# Mutating a nanobody against the response regulator MprA

A phenylalanine on a helix marked the site on the target, the response regulator MprA from Enhygromyxa salina. The starting binder, a nanobody, gathered its CDR2 loop around this ring. Its framework and CDR1 met valines on the same helix, while CDR3 reached a neighbouring target loop.

Target sequence, possibly a single domain: MNTVDPTPNDGPSPGGRLLIVDDEAVIRFVLRCELEQRGYIVTEVEDGRRALEQFSTDPSCWIGAFVDLLLPDAHGDELIDQLLAVRPDLPVVLMTGDCDPSTERMAKERQLTILRKPFPLERLRPLLQDMRRQAQASAAANLITNSETDAATSADAKAETWERPS

Starting nanobody: QVQLQESGGGLVQAGGSLRLSCAASGTDPNDNVMGWYRQAPGKEREFVATINSRLSTLYADSVKGRFTISRDNAKNTVYLQMNSLKPEDTAVYYCAVLGLSGGLQWYWGQGTQVTVSS

Numbering is sequential along each chain rather than by an antibody scheme. All structures and binding effects here were computed, and none was measured. Each variant was built from the running best and compared with it.

## p.Ser56His/p.Trp106Tyr

This pair was predicted to strengthen binding and became the running best. In CDR2, His56 lay against the target's Phe29, as serine had. In CDR3, Trp106 had hydrogen-bonded to target Glu24 and rested on Val26, whereas tyrosine only grazed them. Histidine may have covered Phe29 better, but neither mutation was tested alone.

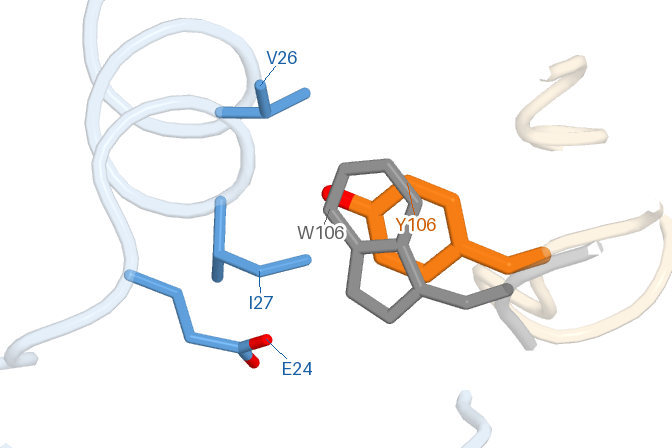
The p.Trp106Tyr mutation beside Glu24, Val26 and Ile27, with the old side chain gray, the new one orange and target residues blue. Each close-up shows one of several predicted models, with close polar atoms joined by dashes; the text follows the consensus of the predictions, so the two can differ.

## p.Thr57Asn/p.Leu104Arg

Predicted binding was far weaker, and no reliable pose emerged. Thr57 in CDR2 had only brushed Phe29, but Leu104 in CDR3 had nestled against the target's Phe119 and Leu121, with a backbone hydrogen bond to Phe119. Putting a charge into that greasy spot was the likelier problem, although the pairing left this unproven.

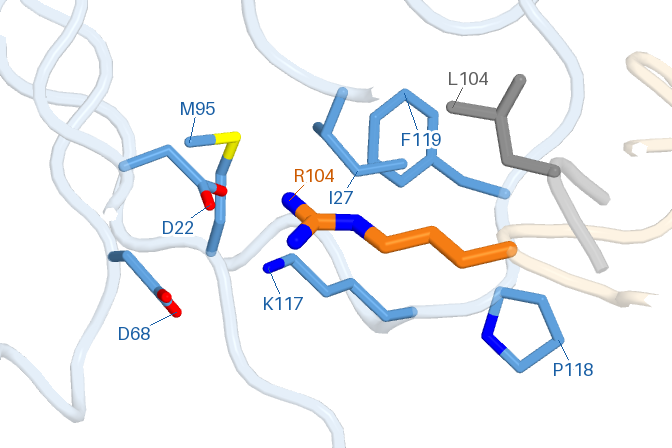
The p.Leu104Arg mutation near target Ile27, Lys117, Pro118 and Phe119, with the variant overlaid on the earlier pose.

## p.Gly103Ile

This CDR3 mutation left predicted binding essentially unchanged and was not kept. Glycine had formed a backbone hydrogen bond with target Phe119, while isoleucine leaned on Pro118 and Pro120 instead. The new nonpolar contact may have roughly repaid the lost bond.

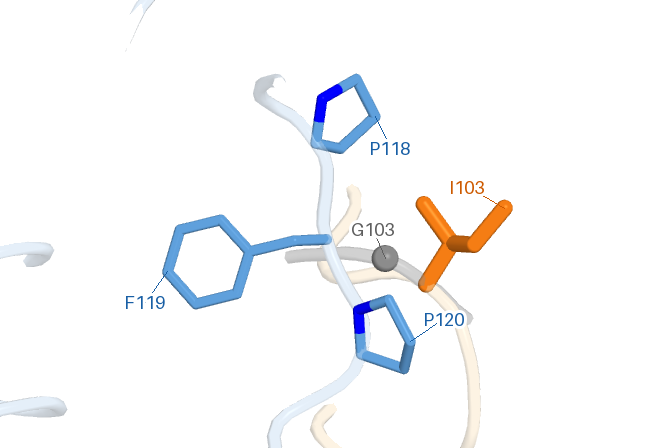
The p.Gly103Ile mutation beside target Pro118, Phe119 and Pro120.

## p.Arg54Ile

The variant scored below the running best. Arg54 in CDR2 had lain against the target's Gln37, which isoleucine scarcely reached. A long side chain with a polar tip probably suited this glutamine better than a short, branched hydrocarbon.

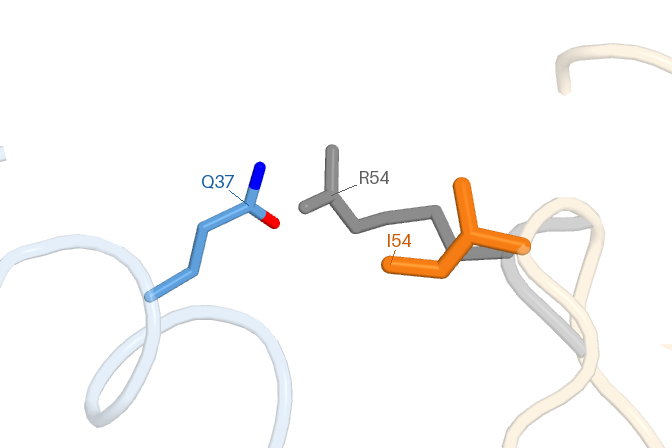
The p.Arg54Ile mutation near target Gln37, with the old binder overlaid on the new pose.

## p.Leu58Phe

The predicted effect was strongly negative. Leu58 in CDR2 had fitted against the target's Ala25 and Phe29, and with phenylalanine the complex could not be modelled confidently. Both side chains are hydrophobic, so the broad, rigid ring may simply have been the wrong shape.

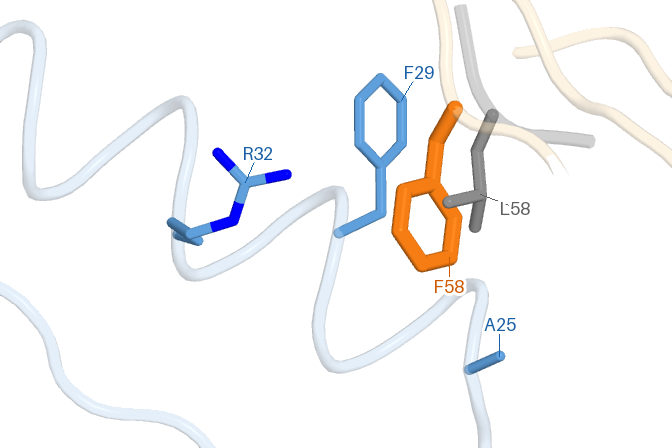
The p.Leu58Phe mutation near target Ala25, Phe29 and Arg32.

## p.Gly103Ser/p.Leu104Val

This variant was predicted to bind more weakly, and its placement was uncertain. Both original CDR3 residues had hydrogen-bonded to the backbone of target Phe119. Valine might have fallen short of the surface leucine covered, or serine might have disturbed the loop; the two effects could not be separated.

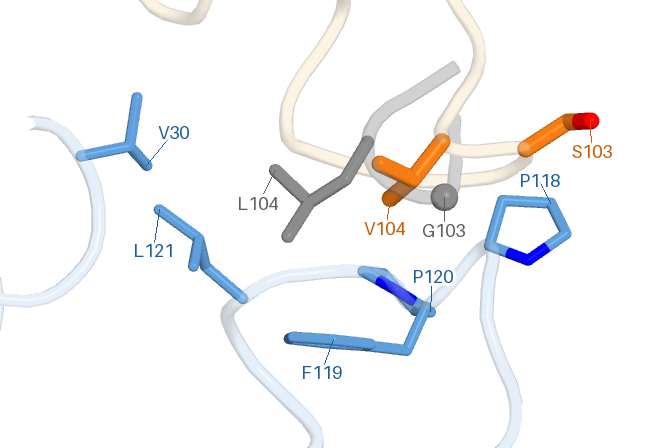
The p.Gly103Ser/p.Leu104Val pair near target Pro118, Phe119, Pro120 and Leu121, with the variant overlaid on the earlier pose.

## p.Leu58Gly/p.Gly103Asp

Together these were predicted to weaken binding greatly, leaving no dependable pose. Glycine removed the side chain that had met the target's Ala25 and Phe29, while aspartate put a charge where the binder had faced the nonpolar Pro118–Pro120 stretch. Either could have been responsible.

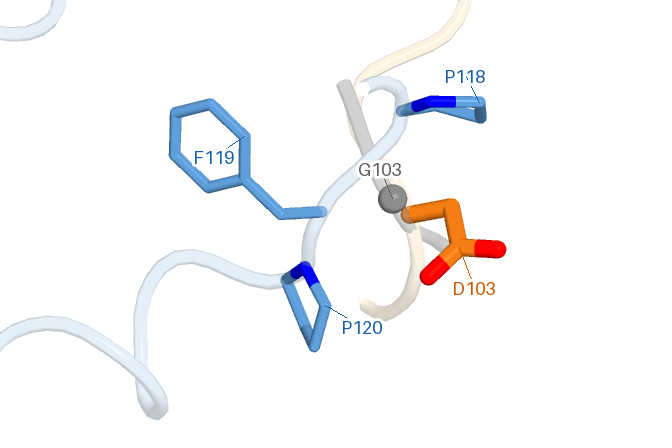
The p.Gly103Asp mutation near target Pro118, Phe119 and Pro120.

## p.Asn52Glu

Predicted binding was weaker. Position 52 in CDR2 touched the target's Phe29 both before and after, so the contacts did not explain the decline. A carboxylate may have been less welcome beside the aromatic ring than a small, neutral amide.

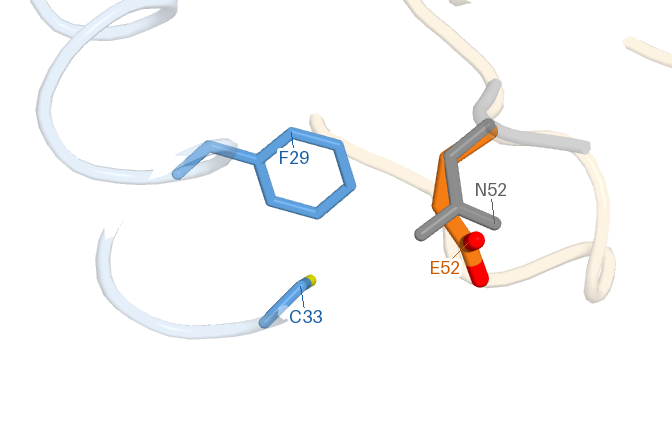
The p.Asn52Glu mutation beside target Phe29 and Cys33.

## p.Gly103Pro

The predicted effect was positive, and this variant became the running best. Proline, which has no backbone NH, gave up the hydrogen bond to target Phe119 and settled against Pro118 and Phe119. The binder's Phe47 also gained contact with Ala25, and its Gln105 with Pro118, while Arg54 stopped resting on Gln37. Isoleucine had offered nonpolar contact here without a gain, so proline's advantage may have come from stiffening CDR3 in a suitable shape.

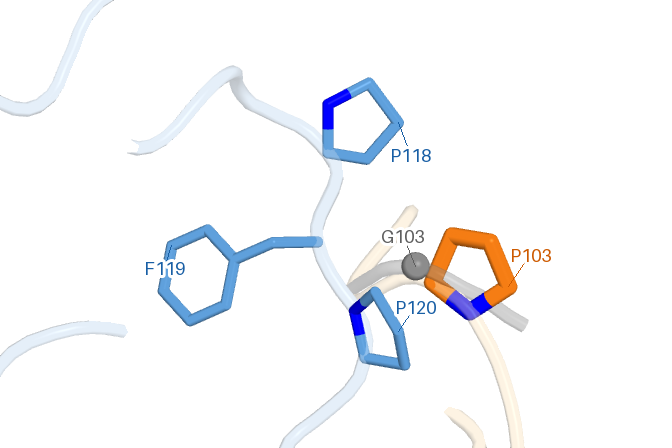
The p.Gly103Pro mutation beside target Pro118, Phe119 and Pro120.

## p.Leu104Trp

The variant was predicted to bind more tightly and was carried forward. Leucine's backbone bond to target Phe119 and its contact with Leu121 disappeared, but tryptophan spread across Ile27, Lys117, Pro118 and Phe119. The binder's Pro103 also reached Pro120, although Gln105 lost Pro118 and Tyr106 loosened from Val26. The large indole probably filled the space between the target's helix and loop, a role poorly suited to the charged arginine or small valine tried earlier.

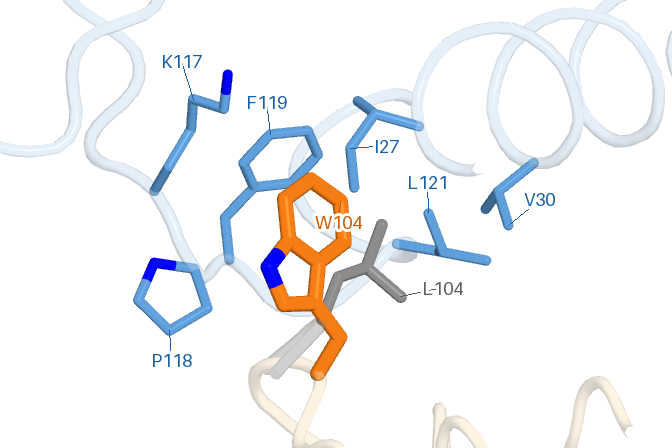
The p.Leu104Trp mutation among target Ile27, Lys117, Pro118, Phe119 and Leu121.

## p.Asn52Asp/p.His56Tyr

This pair scored far below the running best. Both CDR2 positions still touched target Phe29, and Tyr56 added Cys33, while the binder's Pro103 lost Phe119. Those shifts hardly accounted for so large a drop. Aspartate was a suspect, given the earlier glutamate result, but tyrosine could not be cleared.

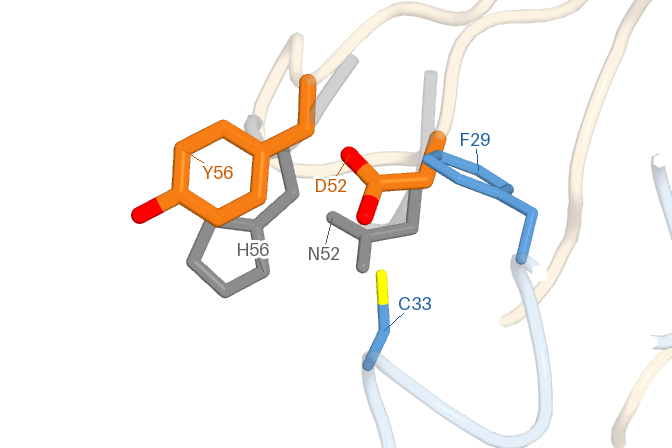
The p.Asn52Asp/p.His56Tyr pair beside target Phe29 and Cys33.

## p.His56Ile/p.Tyr106Trp

Predicted binding was stronger, making this the running best. Histidine had rested on target Phe29, whereas Ile56 also reached Val4 and Cys33. The restored Trp106 sat against Val26, which tyrosine had only skimmed, and framework Tyr37 regained contact there too. Fuller hydrophobic coverage at both spots was a plausible explanation, with neither mutation earning separate credit.

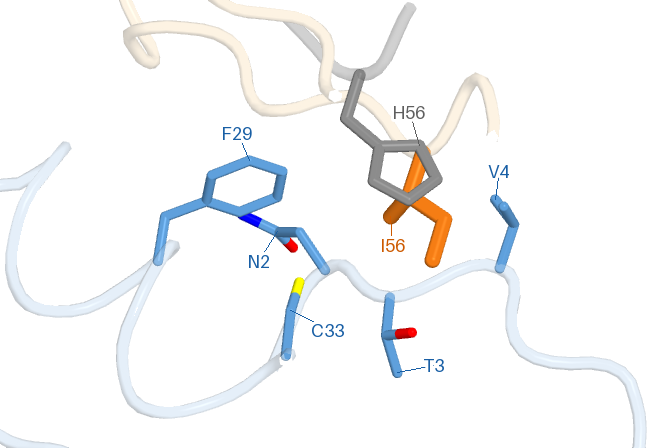
The p.His56Ile mutation near target Val4, Phe29 and Cys33.

## p.Gly102Met

This CDR3 mutation was predicted to weaken binding sharply. Glycine had lightly touched the target's Phe119 and Pro120, while methionine pressed against both and against Pro118. The binder's Trp104 gained Val30 and a hydrogen bond to the Phe119 backbone but lost Lys117, and Pro103 lost Phe119 and Pro120. The added side chain seemed to displace its neighbours from a better arrangement.

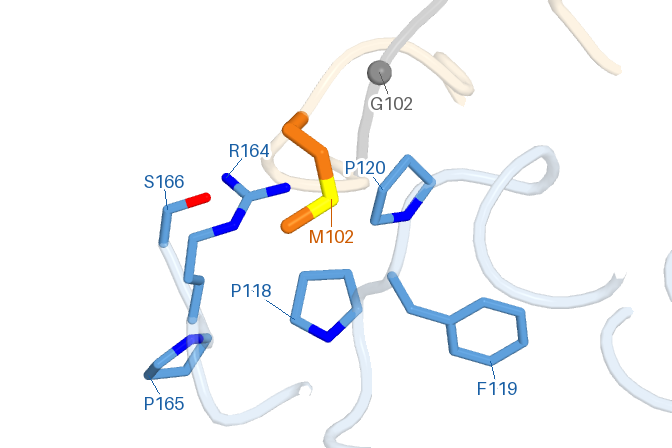
The p.Gly102Met mutation beside target Pro118, Phe119 and Pro120.

## p.Gly102Asn

The predicted effect was markedly negative. Asparagine rested on target Pro120, which glycine had just brushed, but the binder's Pro103 came away from Pro118, Phe119 and Pro120. Since polar and nonpolar replacements both disturbed Pro103, the loop probably needed glycine's small size or backbone freedom.

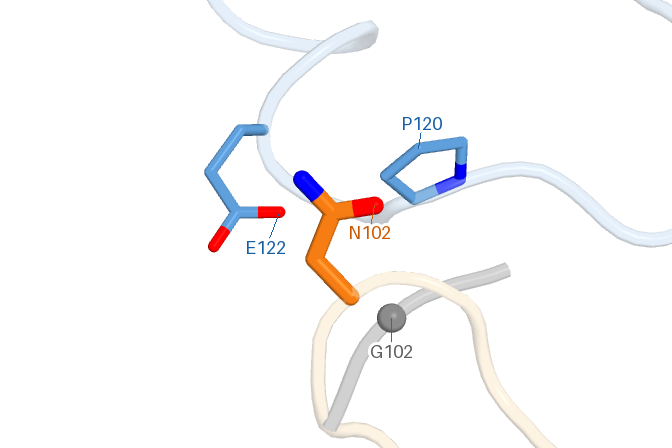
The p.Gly102Asn mutation near target Pro120 and Glu122.

## p.Asn52Tyr

The variant was predicted to bind much more weakly. Asn52 had sat against the target's Phe29, and with tyrosine no trustworthy pose was found. Every replacement here had been larger or charged, suggesting a snug position suited to a small, neutral residue.

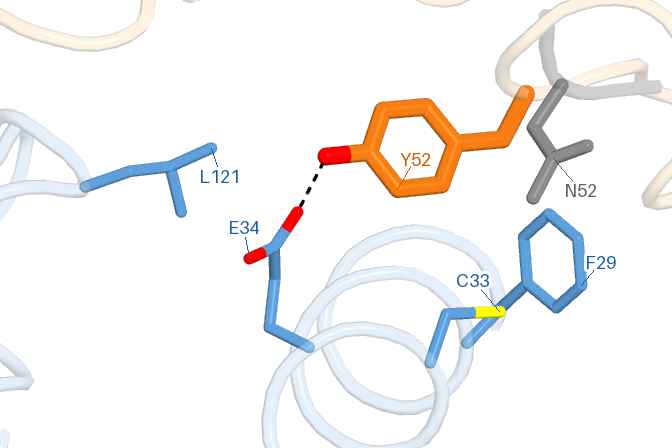
The p.Asn52Tyr mutation near target Phe29, Cys33, Glu34 and Leu121.

## The final design

The best design overall came from the p.His56Ile/p.Tyr106Trp step and differed from the start by p.Ser56Ile/p.Gly103Pro/p.Leu104Trp. Its predicted binding was far stronger than the starting nanobody's, and its interface was modelled with confidence.

Final nanobody: QVQLQESGGGLVQAGGSLRLSCAASGTDPNDNVMGWYRQAPGKEREFVATINSRLITLYADSVKGRFTISRDNAKNTVYLQMNSLKPEDTAVYYCAVLGLSGPWQWYWGQGTQVTVSS

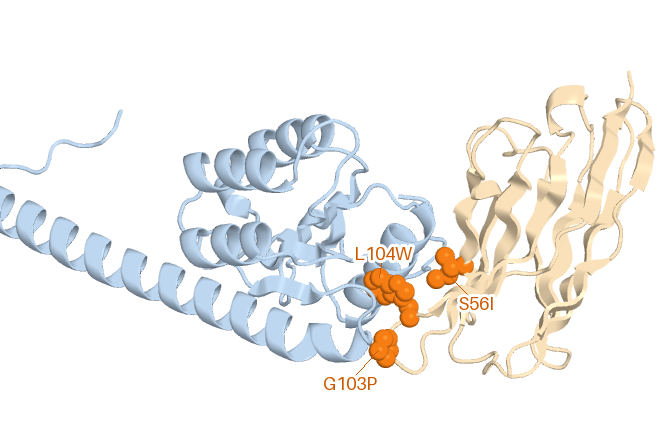
The final complex, with the target pale blue, the binder pale orange and side chains that differ from the start shown as orange spheres.

## What this target wanted from a binder

On the target's helix, the predictions favored close, largely nonpolar coverage. The binder's Val33, Thr50, Asn52, Ile56 and Leu58 surrounded Phe29, with a small neutral residue preferred at 52 and aliphatic ones at 56 and 58, though the evidence for 56 came from paired mutations. Its aromatic Tyr37, Phe47 and Trp106 covered Val26, and the long, polar Arg54 hydrogen-bonded to Gln37.

At the target's Lys117–Pro120 loop, the predictions favored glycine at binder position 102, rigid proline at 103 and bulky tryptophan at 104, with Leu100 covering nearby Val30 and Leu121.

The mutations to avoid, according to these predictions, were added side chains at 102, acidic or bulky residues at 52, a short hydrophobe at 54 and an aromatic ring at 58. Charges at 103 or 104, a smaller residue at 104 and glycine at 58 also looked unfavorable, but were tested only in pairs.